Substitutions in a nanobody against a BPL/LPL catalytic domain-containing protein

The target was a BPL/LPL catalytic domain-containing protein from unclassified Elusimicrobiota.

Target sequence: MKLMKKALIIETPLLDVYGQMAADEALCDALPAPYLVRFYNWKEPGITFGYSQRRAAVGEAISAAGCPIKAVTRRPTGGGIVFHETDLTFCFIFPSPGAYFEPGKTYNRLHRAITAEYSRLGISFELLNEKTRDYAVNDPAMNCFKKPVSMDILYNGKKVLGGALRKFGGRMLYQASFQAPDARTNPGPHKNAVIKALGGEFGLEWETAGMPEATLEKAAALAGTKYRAREWNERI

Starting nanobody, numbered sequentially: QLQLVESGGGLVQAGGSMRLSCAASGTIDDYAHGWHRQAPGKQRELVAKIFGDLYNYDDSVKGRFTISRDNTKNTVYLQMNSLKVEDTAVYYCAAQDLTASEPSYWGQGTQVTVSS

Predicted structure:
């Protein structure tokens, strides 16, 4: 008998960049199921940047890009700058593989599953096979999606999916940006492919659920006290 | 059940162009669509796939053929340029349900004949 694990697809209200980062954290704090995926859009264009990036360097990169976006916040996960204009953004929260977690193996597992699903649909994605430990996250030229790192997913030589992981006790938060040409304007097929890939890889049975009201309240509080705050955004 | 109907085939001289159409009886967003072809005495082979705005081509047609879609018409297209005699085949439209390993629905086929 094959046991399937309960997993949720969480429907989310339209939030700004601060609200969406806070919602991911609030779900990690009070997880309604062992596995969940959350696809989200943005009330308005926003910028997120990685946990370990220096705010001043991010400011220089945004200025150099000539970008008029004003809503900017630090993510709880690592990685580089992401301009949320045309991407499909999602998170996946799942049990930690153990006390001595290896981020590269976990990242590879997630991205292999997604690449394999697109291959079954006849779409050739490529996993970039280089080690990730040599890239510099504080390099001002380190723009989010323009410089592929190991196990990023490429389509026709360009990065199409990248993500970052963070461990929260016994669980993992994976935050990702999918930048296919139609990711924002026709997200349904891509959401379904990601759901299928993760479900197959982790043995999941999916159910759609709304965001819990208590979690939304916590997210609103965190957005104000943390994700909008200078102390969080300028911690380094 | 999704129904697929191909049109646009016929006779064309080598070097010429032709566009095939595949009209679907319902929305096309929920499927990976493809064009396959079967030359006389040969096995059916994949020519092109489209899923959303992502695509892939068989090496033999890259740069010459373009797959596309129009969601408002529930139609998938194959634009074939610089046609060669070797492109002569029956061309089939296919749709693959996202839960399936192989195409779930096929059209009846349309003949493309490239003369020298």
């Amino acid at each position: 008998m094959k046991l399937m694990k309960k997993a949720l697809i969480i429907e989310t209200p339209l939030l700004d960049v601060y609200g969406q980062m806070a919602a991911d954290e609030a779900l990690c704090d009070a997880l309604p199921a062992p596995y969940l995926v959350r696809f989200y859009n943005w009330k308005e264009p926003g910028i997120t940047f990685g946990y370990s990036q220096r705010r001043a360097a991010v400011g220089e990169a945004i200025s150099a890009a000539g970008c008029p976006i004003k809503a900017v916040t630090r993510r709880p996960t690592g990685g580089g700058i992401v301009f949320h204009e045309t991407d499909l953004t999602f998170c996946f929260i799942f049990p930690s593989p153990g006390a001595y977690f290896e981020p590269g193996k976990t990242y590879n597992r997630l991205h292999r599953a997604i690449t394999a699903e697109y291959s079954r649909l006849g779409i050739s994605f490529e996993l970039l096979n280089e080690k990730t430990r040599d890239y510099a996250v504080n390099d001002p030229a380190m723009n989010c999606f323009k410089k592929p790192v190991s196990m990023d997913i490429l389509y026709n030589g360009k990065k199409v999916l990248g993500g970052a992981l963070r461990k929260f006790g016994g669980r993992m938060l994976y935050q990702a940006s999918f930048q296919a040409p139609d990711a924002r304007t026709n997200p349904g097929p891509h959401k379904n492919a990601v759901i299928k890939a993760l479900g197959g890889e982790f043995g999941l049975e999916w159910e759609t659920a709304g965001m819990p009201e208590a979690t939304l309240e916590k997210a609103a509080a965190l957005a104000g006290t943390k994700y909008r705050a200078r102390e969080w955004n300028e911690r380094i | 059940q999704l129904q697929l109907v191909e049109s646009g085939g016929g006779l064309v001289q080598a070097g010429g162009s032709m566009r095939l159409s595949c009209a679907a009886s319902g929305t096309i967003d929920d499927y990976a669509h493809g064009w396959h072809r079967q030359a006389p005495g040969k096995q059916r082979e994949l020519v092109a796939k489209i899923f959303g705005d992502l695509y892939n081509y068989d090496d033999s047609v890259k740069g010459r053929f373009t797959i596309s879609r129009d969601n408002t018409k529930n139609t998938v297209y194959l634009q074939m340029n610089s046609l060669k005699v070797e492109d002569t085949a029956v061309y089939y439209c296919a749709a693959q349900d996202l839960t399936a390993s192989e195409p779930s629905y096929w059209g009846q086929g349309t003949q493309v004949t490239v003369s020298s």

Every structure and binding outcome described here was predicted by computer, and none was measured.

The first step combined two substitutions in the binder's CDR2, F51S and N56P. F51 sat against target residues Y118, L121, I123, P189, H190 and A193, while N56 hydrogen bonded to the target's S124. With the pair, predicted binding came out far weaker than for the starting design, which was retained. The variant could not be placed reliably on the target. Serine may have left a largely hydrophobic pocket empty, and proline lacks asparagine's hydrogen-bonding amide, but the two effects could not be separated.

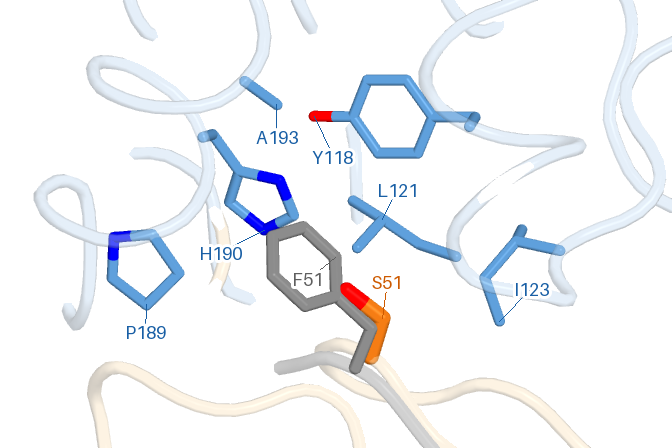
F51S, laid onto the earlier design's pose, with the old side chain in gray, the new one in orange and target residues Y118, L121, I123, P189, H190 and A193 in blue. The close-ups each come from a single predicted structure, whose polar contacts are dashed; a bond that most other predictions lack is treated as absent in the text.

Next came Y55F, at a CDR2 residue whose backbone hydrogen bonded to the target's Y155. Computed affinity stayed about level with the best design so far, and the substitution was not kept. Phenylalanine made the same backbone bond, which suggested that the tyrosine hydroxyl contributed little.

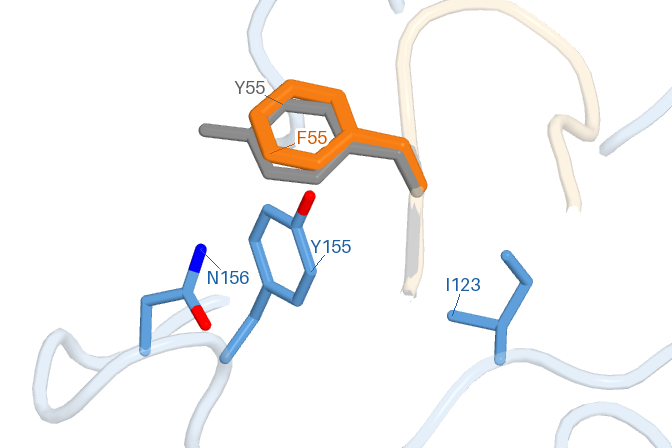
Y55F beside target residues I123, Y155 and N156.

The third step, F51M, replaced the ring lying among the target's Y118, L121, I123, P189, H190 and A193. It was expected to weaken binding, so phenylalanine stayed. There was no trustworthy pose from which to read new contacts. Methionine is hydrophobic but flexible, so the pocket probably needed the shape of a flat, rigid ring as well as a greasy surface.

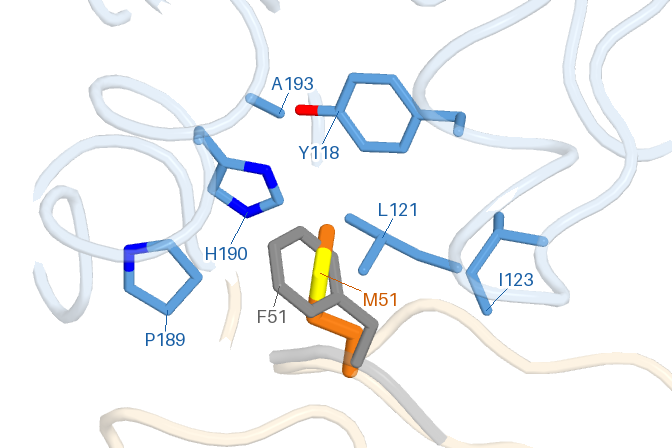
F51M among target residues Y118, L121, I123, P189, H190 and A193.

L54Y changed a CDR2 leucine nestled against the target's Y118, I123, F125, Y155, A180 and H190. Compared with the best design so far, this binder showed a large loss of predicted affinity and was set aside. Its position on the target was uncertain. A plausible reading was that tyrosine, longer and polar at its tip, did not fit the space leucine had occupied.

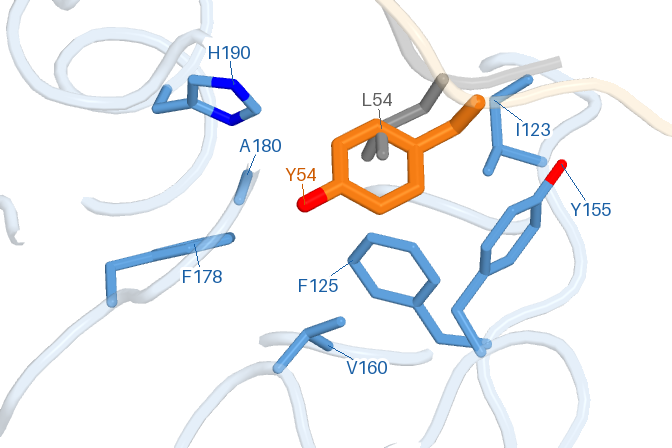
L54Y with target residues including I123, F125, Y155, F178 and H190.

D53A altered the neighboring binder residue, an aspartate that rested on the target's D182 and hydrogen bonded to it through the backbone, placing two negative charges close together. The computed verdict was favorable, and the variant became the best design so far. Alanine preserved both the backbone bond and the packing, so the gain most likely came from relieving charge repulsion.

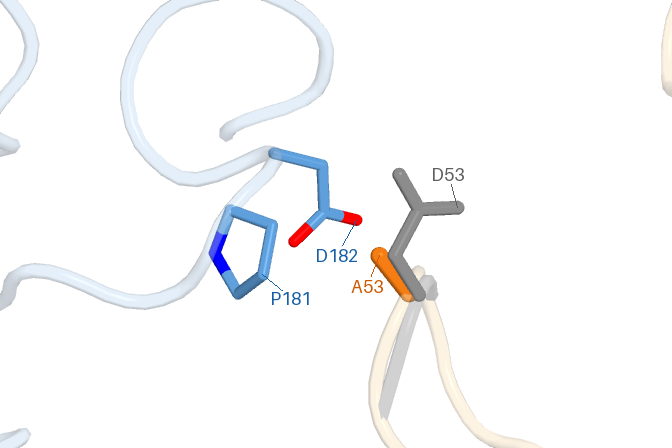
D53A next to target residues P181 and D182.

The sixth step paired D30V in CDR1 with S101W in CDR3. D30 only grazed the target's P189 and N192, and S101 just reached its R120. With these substitutions, modelled binding came out weaker than for the D53A design, and neither was kept. Tryptophan lay against the target's R120, while valine made no lasting contact. The added packing did not translate into a better design, though either substitution could have caused the decline.

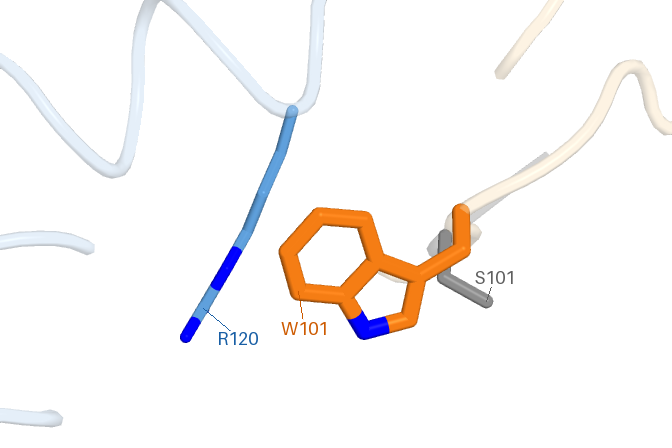
S101W beside the target's R120.

L54I swapped leucine for its isomer in the pocket lined by the target's Y118, I123, F125, Y155, A180 and H190. Predicted affinity fell sharply relative to the best design so far, so leucine remained. No dependable complex emerged. Since the two residues match in size and are similarly hydrophobic, shape was the likely cause: isoleucine branches right next to the backbone, and leucine one carbon farther out.

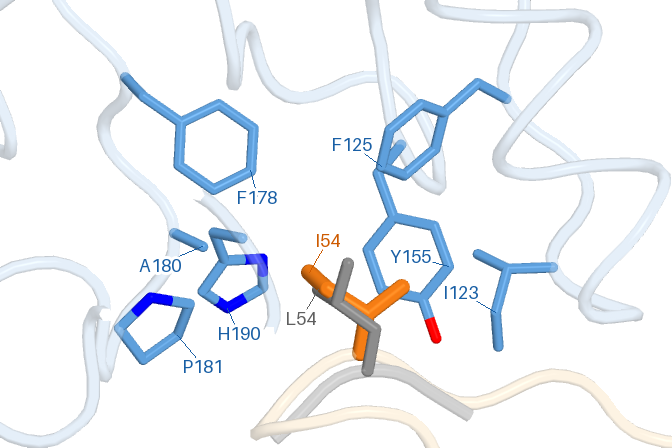
L54I with target residues including I123, F125, Y155, A180 and H190.

D30H and N56L were then made together. The binder's D30 lightly brushed target residues P189 and N192, and its N56 hydrogen bonded to the target's S124. The pair was expected to weaken binding greatly and was dropped. The pose was too uncertain to interpret. Leucine cannot form asparagine's side-chain hydrogen bond, which may have mattered, but histidine could also have contributed.

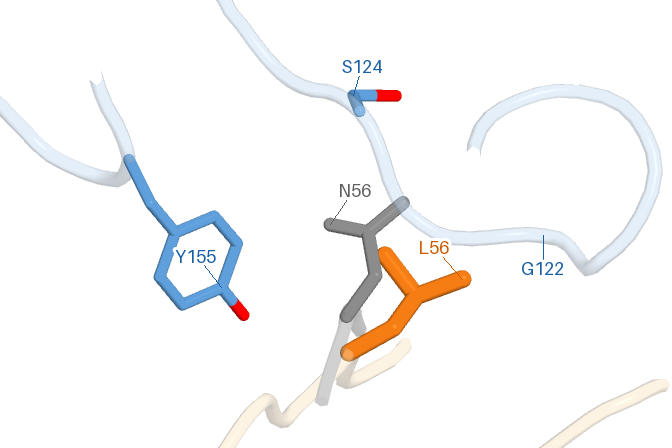
N56L near target residues G122, S124 and Y155.

The ninth step joined F51V with A100E. F51 filled its pocket between the target's Y118, L121 and I123 on one side and P189, H190 and A193 on the other, while A100 in CDR3 made a backbone hydrogen bond to the target's R120. Against the best design so far, this binder showed a large loss of computed affinity and was not carried forward.

Valine reached only the target's L121 and I123, and glutamate had no stable partner. The binder's A32 also lost its contact with target L121, and its Q96 lost a bond to the target's R120 backbone. New contacts from binder residues N56, L98 and T99, to target residues G122, P189 and K196 respectively, apparently did not compensate. An underfilled pocket would agree with the earlier results at position 51, although A100E may have shared the blame.

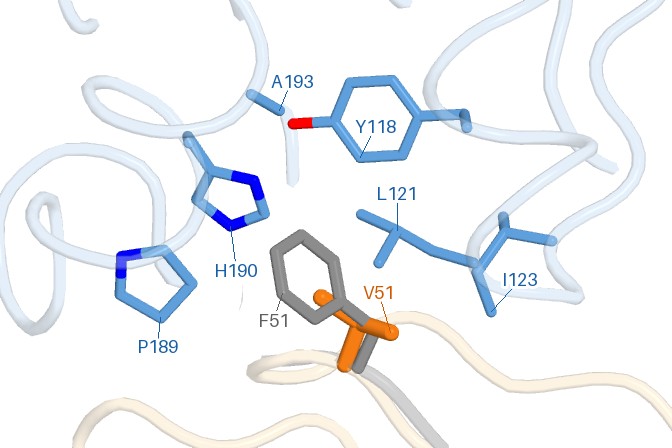
F51V among target residues Y118, L121, I123, P189, H190 and A193.

H33M changed a CDR1 histidine that had no consistent contact with the target. The prediction judged it beneficial, and it joined D53A in the best design so far. Methionine made no consistent contact either, so the interface did not explain the gain. An effect on the nanobody's own packing was possible.

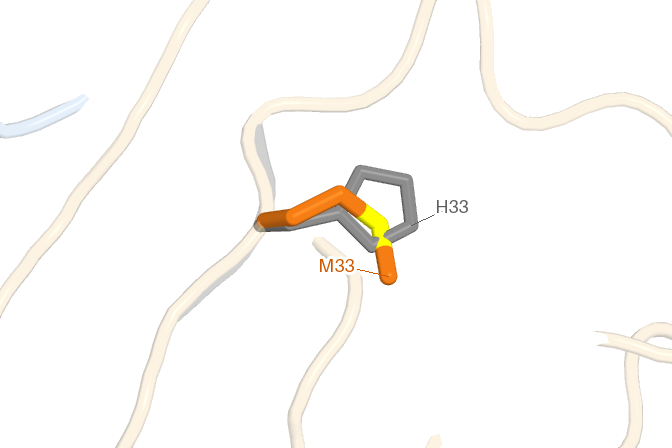
H33M in the binder, with no target residue close enough to be drawn.

L98P replaced a CDR3 leucine that leaned on the target's L121 and N192 and made a backbone hydrogen bond to its R120. With proline there, predicted binding came out stronger than for the best design so far, and the substitution was kept. The backbone bond survived while the side-chain packing disappeared. That packing seemed dispensable, but the contacts offered no reason for an improvement.

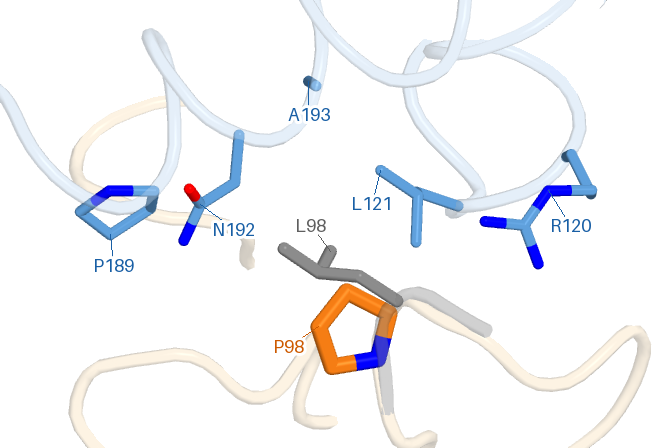
L98P with target residues R120, L121, P189, N192 and A193.

The twelfth step combined D30Y and Y55A. D30 skimmed the target's G188, P189 and N192, and Y55 held the target's Y155 through a backbone hydrogen bond. Modelled affinity rose relative to the best design so far, and both substitutions were carried forward. The new tyrosine settled against the residues that aspartate had only skimmed, and alanine retained the backbone bond. A broad ring covering that patch was a reasonable explanation, but neither substitution was tested alone.

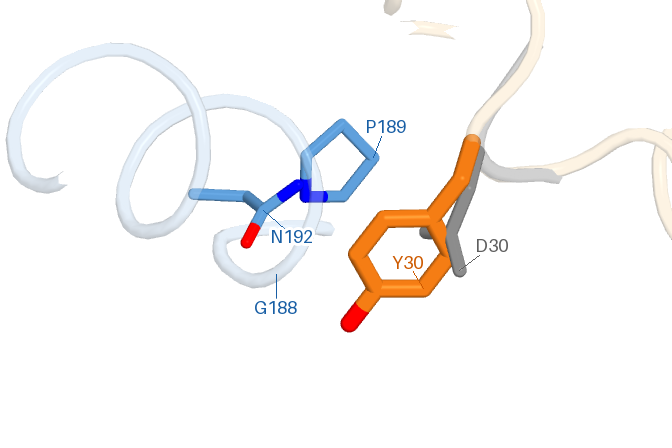
D30Y beside target residues G188, P189 and N192.

L54V shortened the leucine that touched the target's Y118, I123, F125, Y155, A180 and H190. It was expected to weaken binding severely and was not adopted. Valine still met I123, F125 and Y155 but lost the rest of the pocket, while the binder's N56 picked up packing on target residues I123 and S124. Together with the tyrosine and isoleucine results, this pointed to a need for leucine's particular reach and branching.

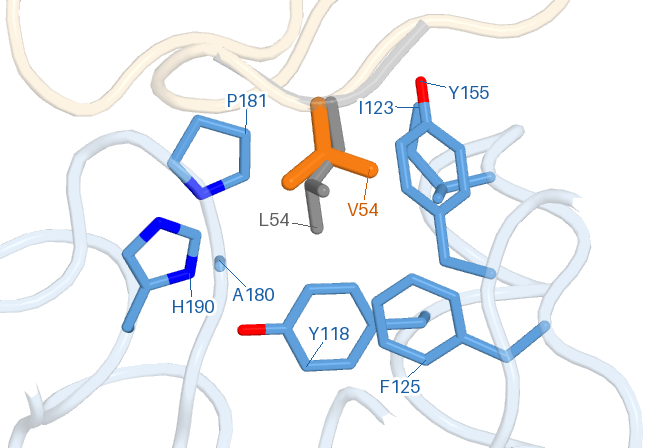
L54V with target residues including Y118, I123, F125, Y155, A180 and H190.

F51I put an aliphatic side chain in place of the ring contacting the target's Y118, L121, I123, P189, H190 and A193. Compared with the best design so far, the variant showed a steep loss of predicted affinity, so phenylalanine was retained. Like valine, isoleucine touched only L121 and I123. Binder residues Y30, A32 and Q96 lost their respective contacts with target residues N192, L121 and R120, although A53 gained one with the target's P181 and N56 engaged its G122 and I123. The ring probably bridged the pocket and helped seat the surrounding loops.

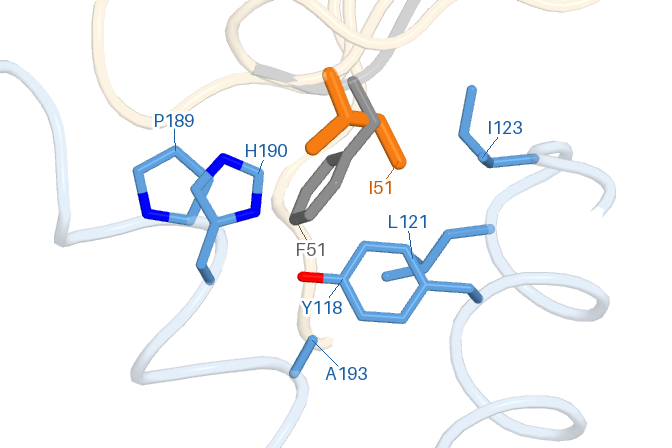
F51I among target residues Y118, L121, I123, P189, H190 and A193.

P98Q exchanged the CDR3 proline whose backbone hydrogen bonded to the target's R120. The computed effect was inconsequential, and proline stayed. Glutamine kept that bond, lay against the target's L121 and P189, and hydrogen bonded to the P189 backbone, while the binder's A53 gained contact with the target's P181. The cost of ordering and desolvating a flexible polar side chain may have offset these additions.

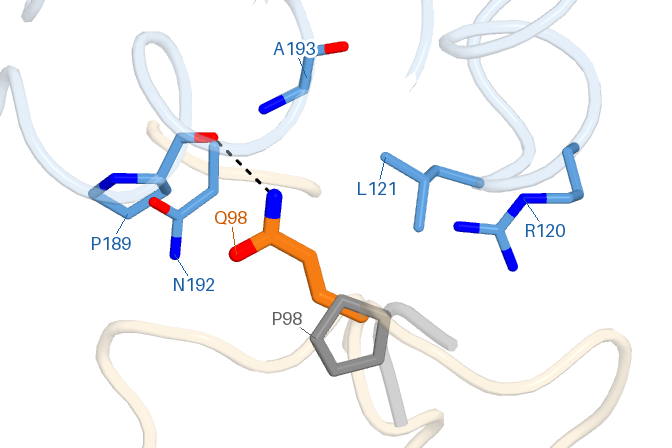
P98Q with target residues R120, L121, P189, N192 and A193.

The top-ranked design of the series carried D30Y, H33M, D53A, Y55A and L98P. It had a confidently modelled interface and was predicted to bind far better than the starting nanobody.

Final sequence: QLQLVESGGGLVQAGGSMRLSCAASGTIDYYAMGWHRQAPGKQRELVAKIFGALANYDDSVKGRFTISRDNTKNTVYLQMNSLKVEDTAVYYCAAQDPTASEPSYWGQGTQVTVSS

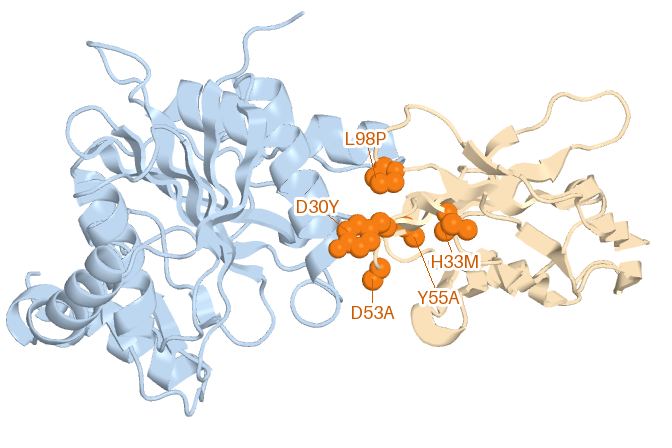
The whole final complex, with the target in pale blue, the binder in pale orange and the side chains that differ from the start as orange spheres.

For this target, the predictions favored an interface carried by two hydrophobic CDR2 side chains: phenylalanine at 51, spanning the target's L121 and P189 pocket, and leucine at 54, reaching its Y118, F125 and H190. They preferred a small neutral residue at binder position 53 to an acid beside the target's D182. Asparagine at 56 was the safer choice opposite the target's S124, though it was only ever replaced alongside another substitution.

Binder positions 55 and 98 kept their backbone hydrogen bonds to the target's Y155 and R120 with quite different side chains, with proline or glutamine favored at 98. The predictions also supported methionine at 33, for unclear reasons, and tyrosine at 30 in combination with alanine at 55. The clearest thing to avoid was reshaping either hydrophobic anchor, since even conservative-looking substitutions at 51 and 54 lowered predicted affinity.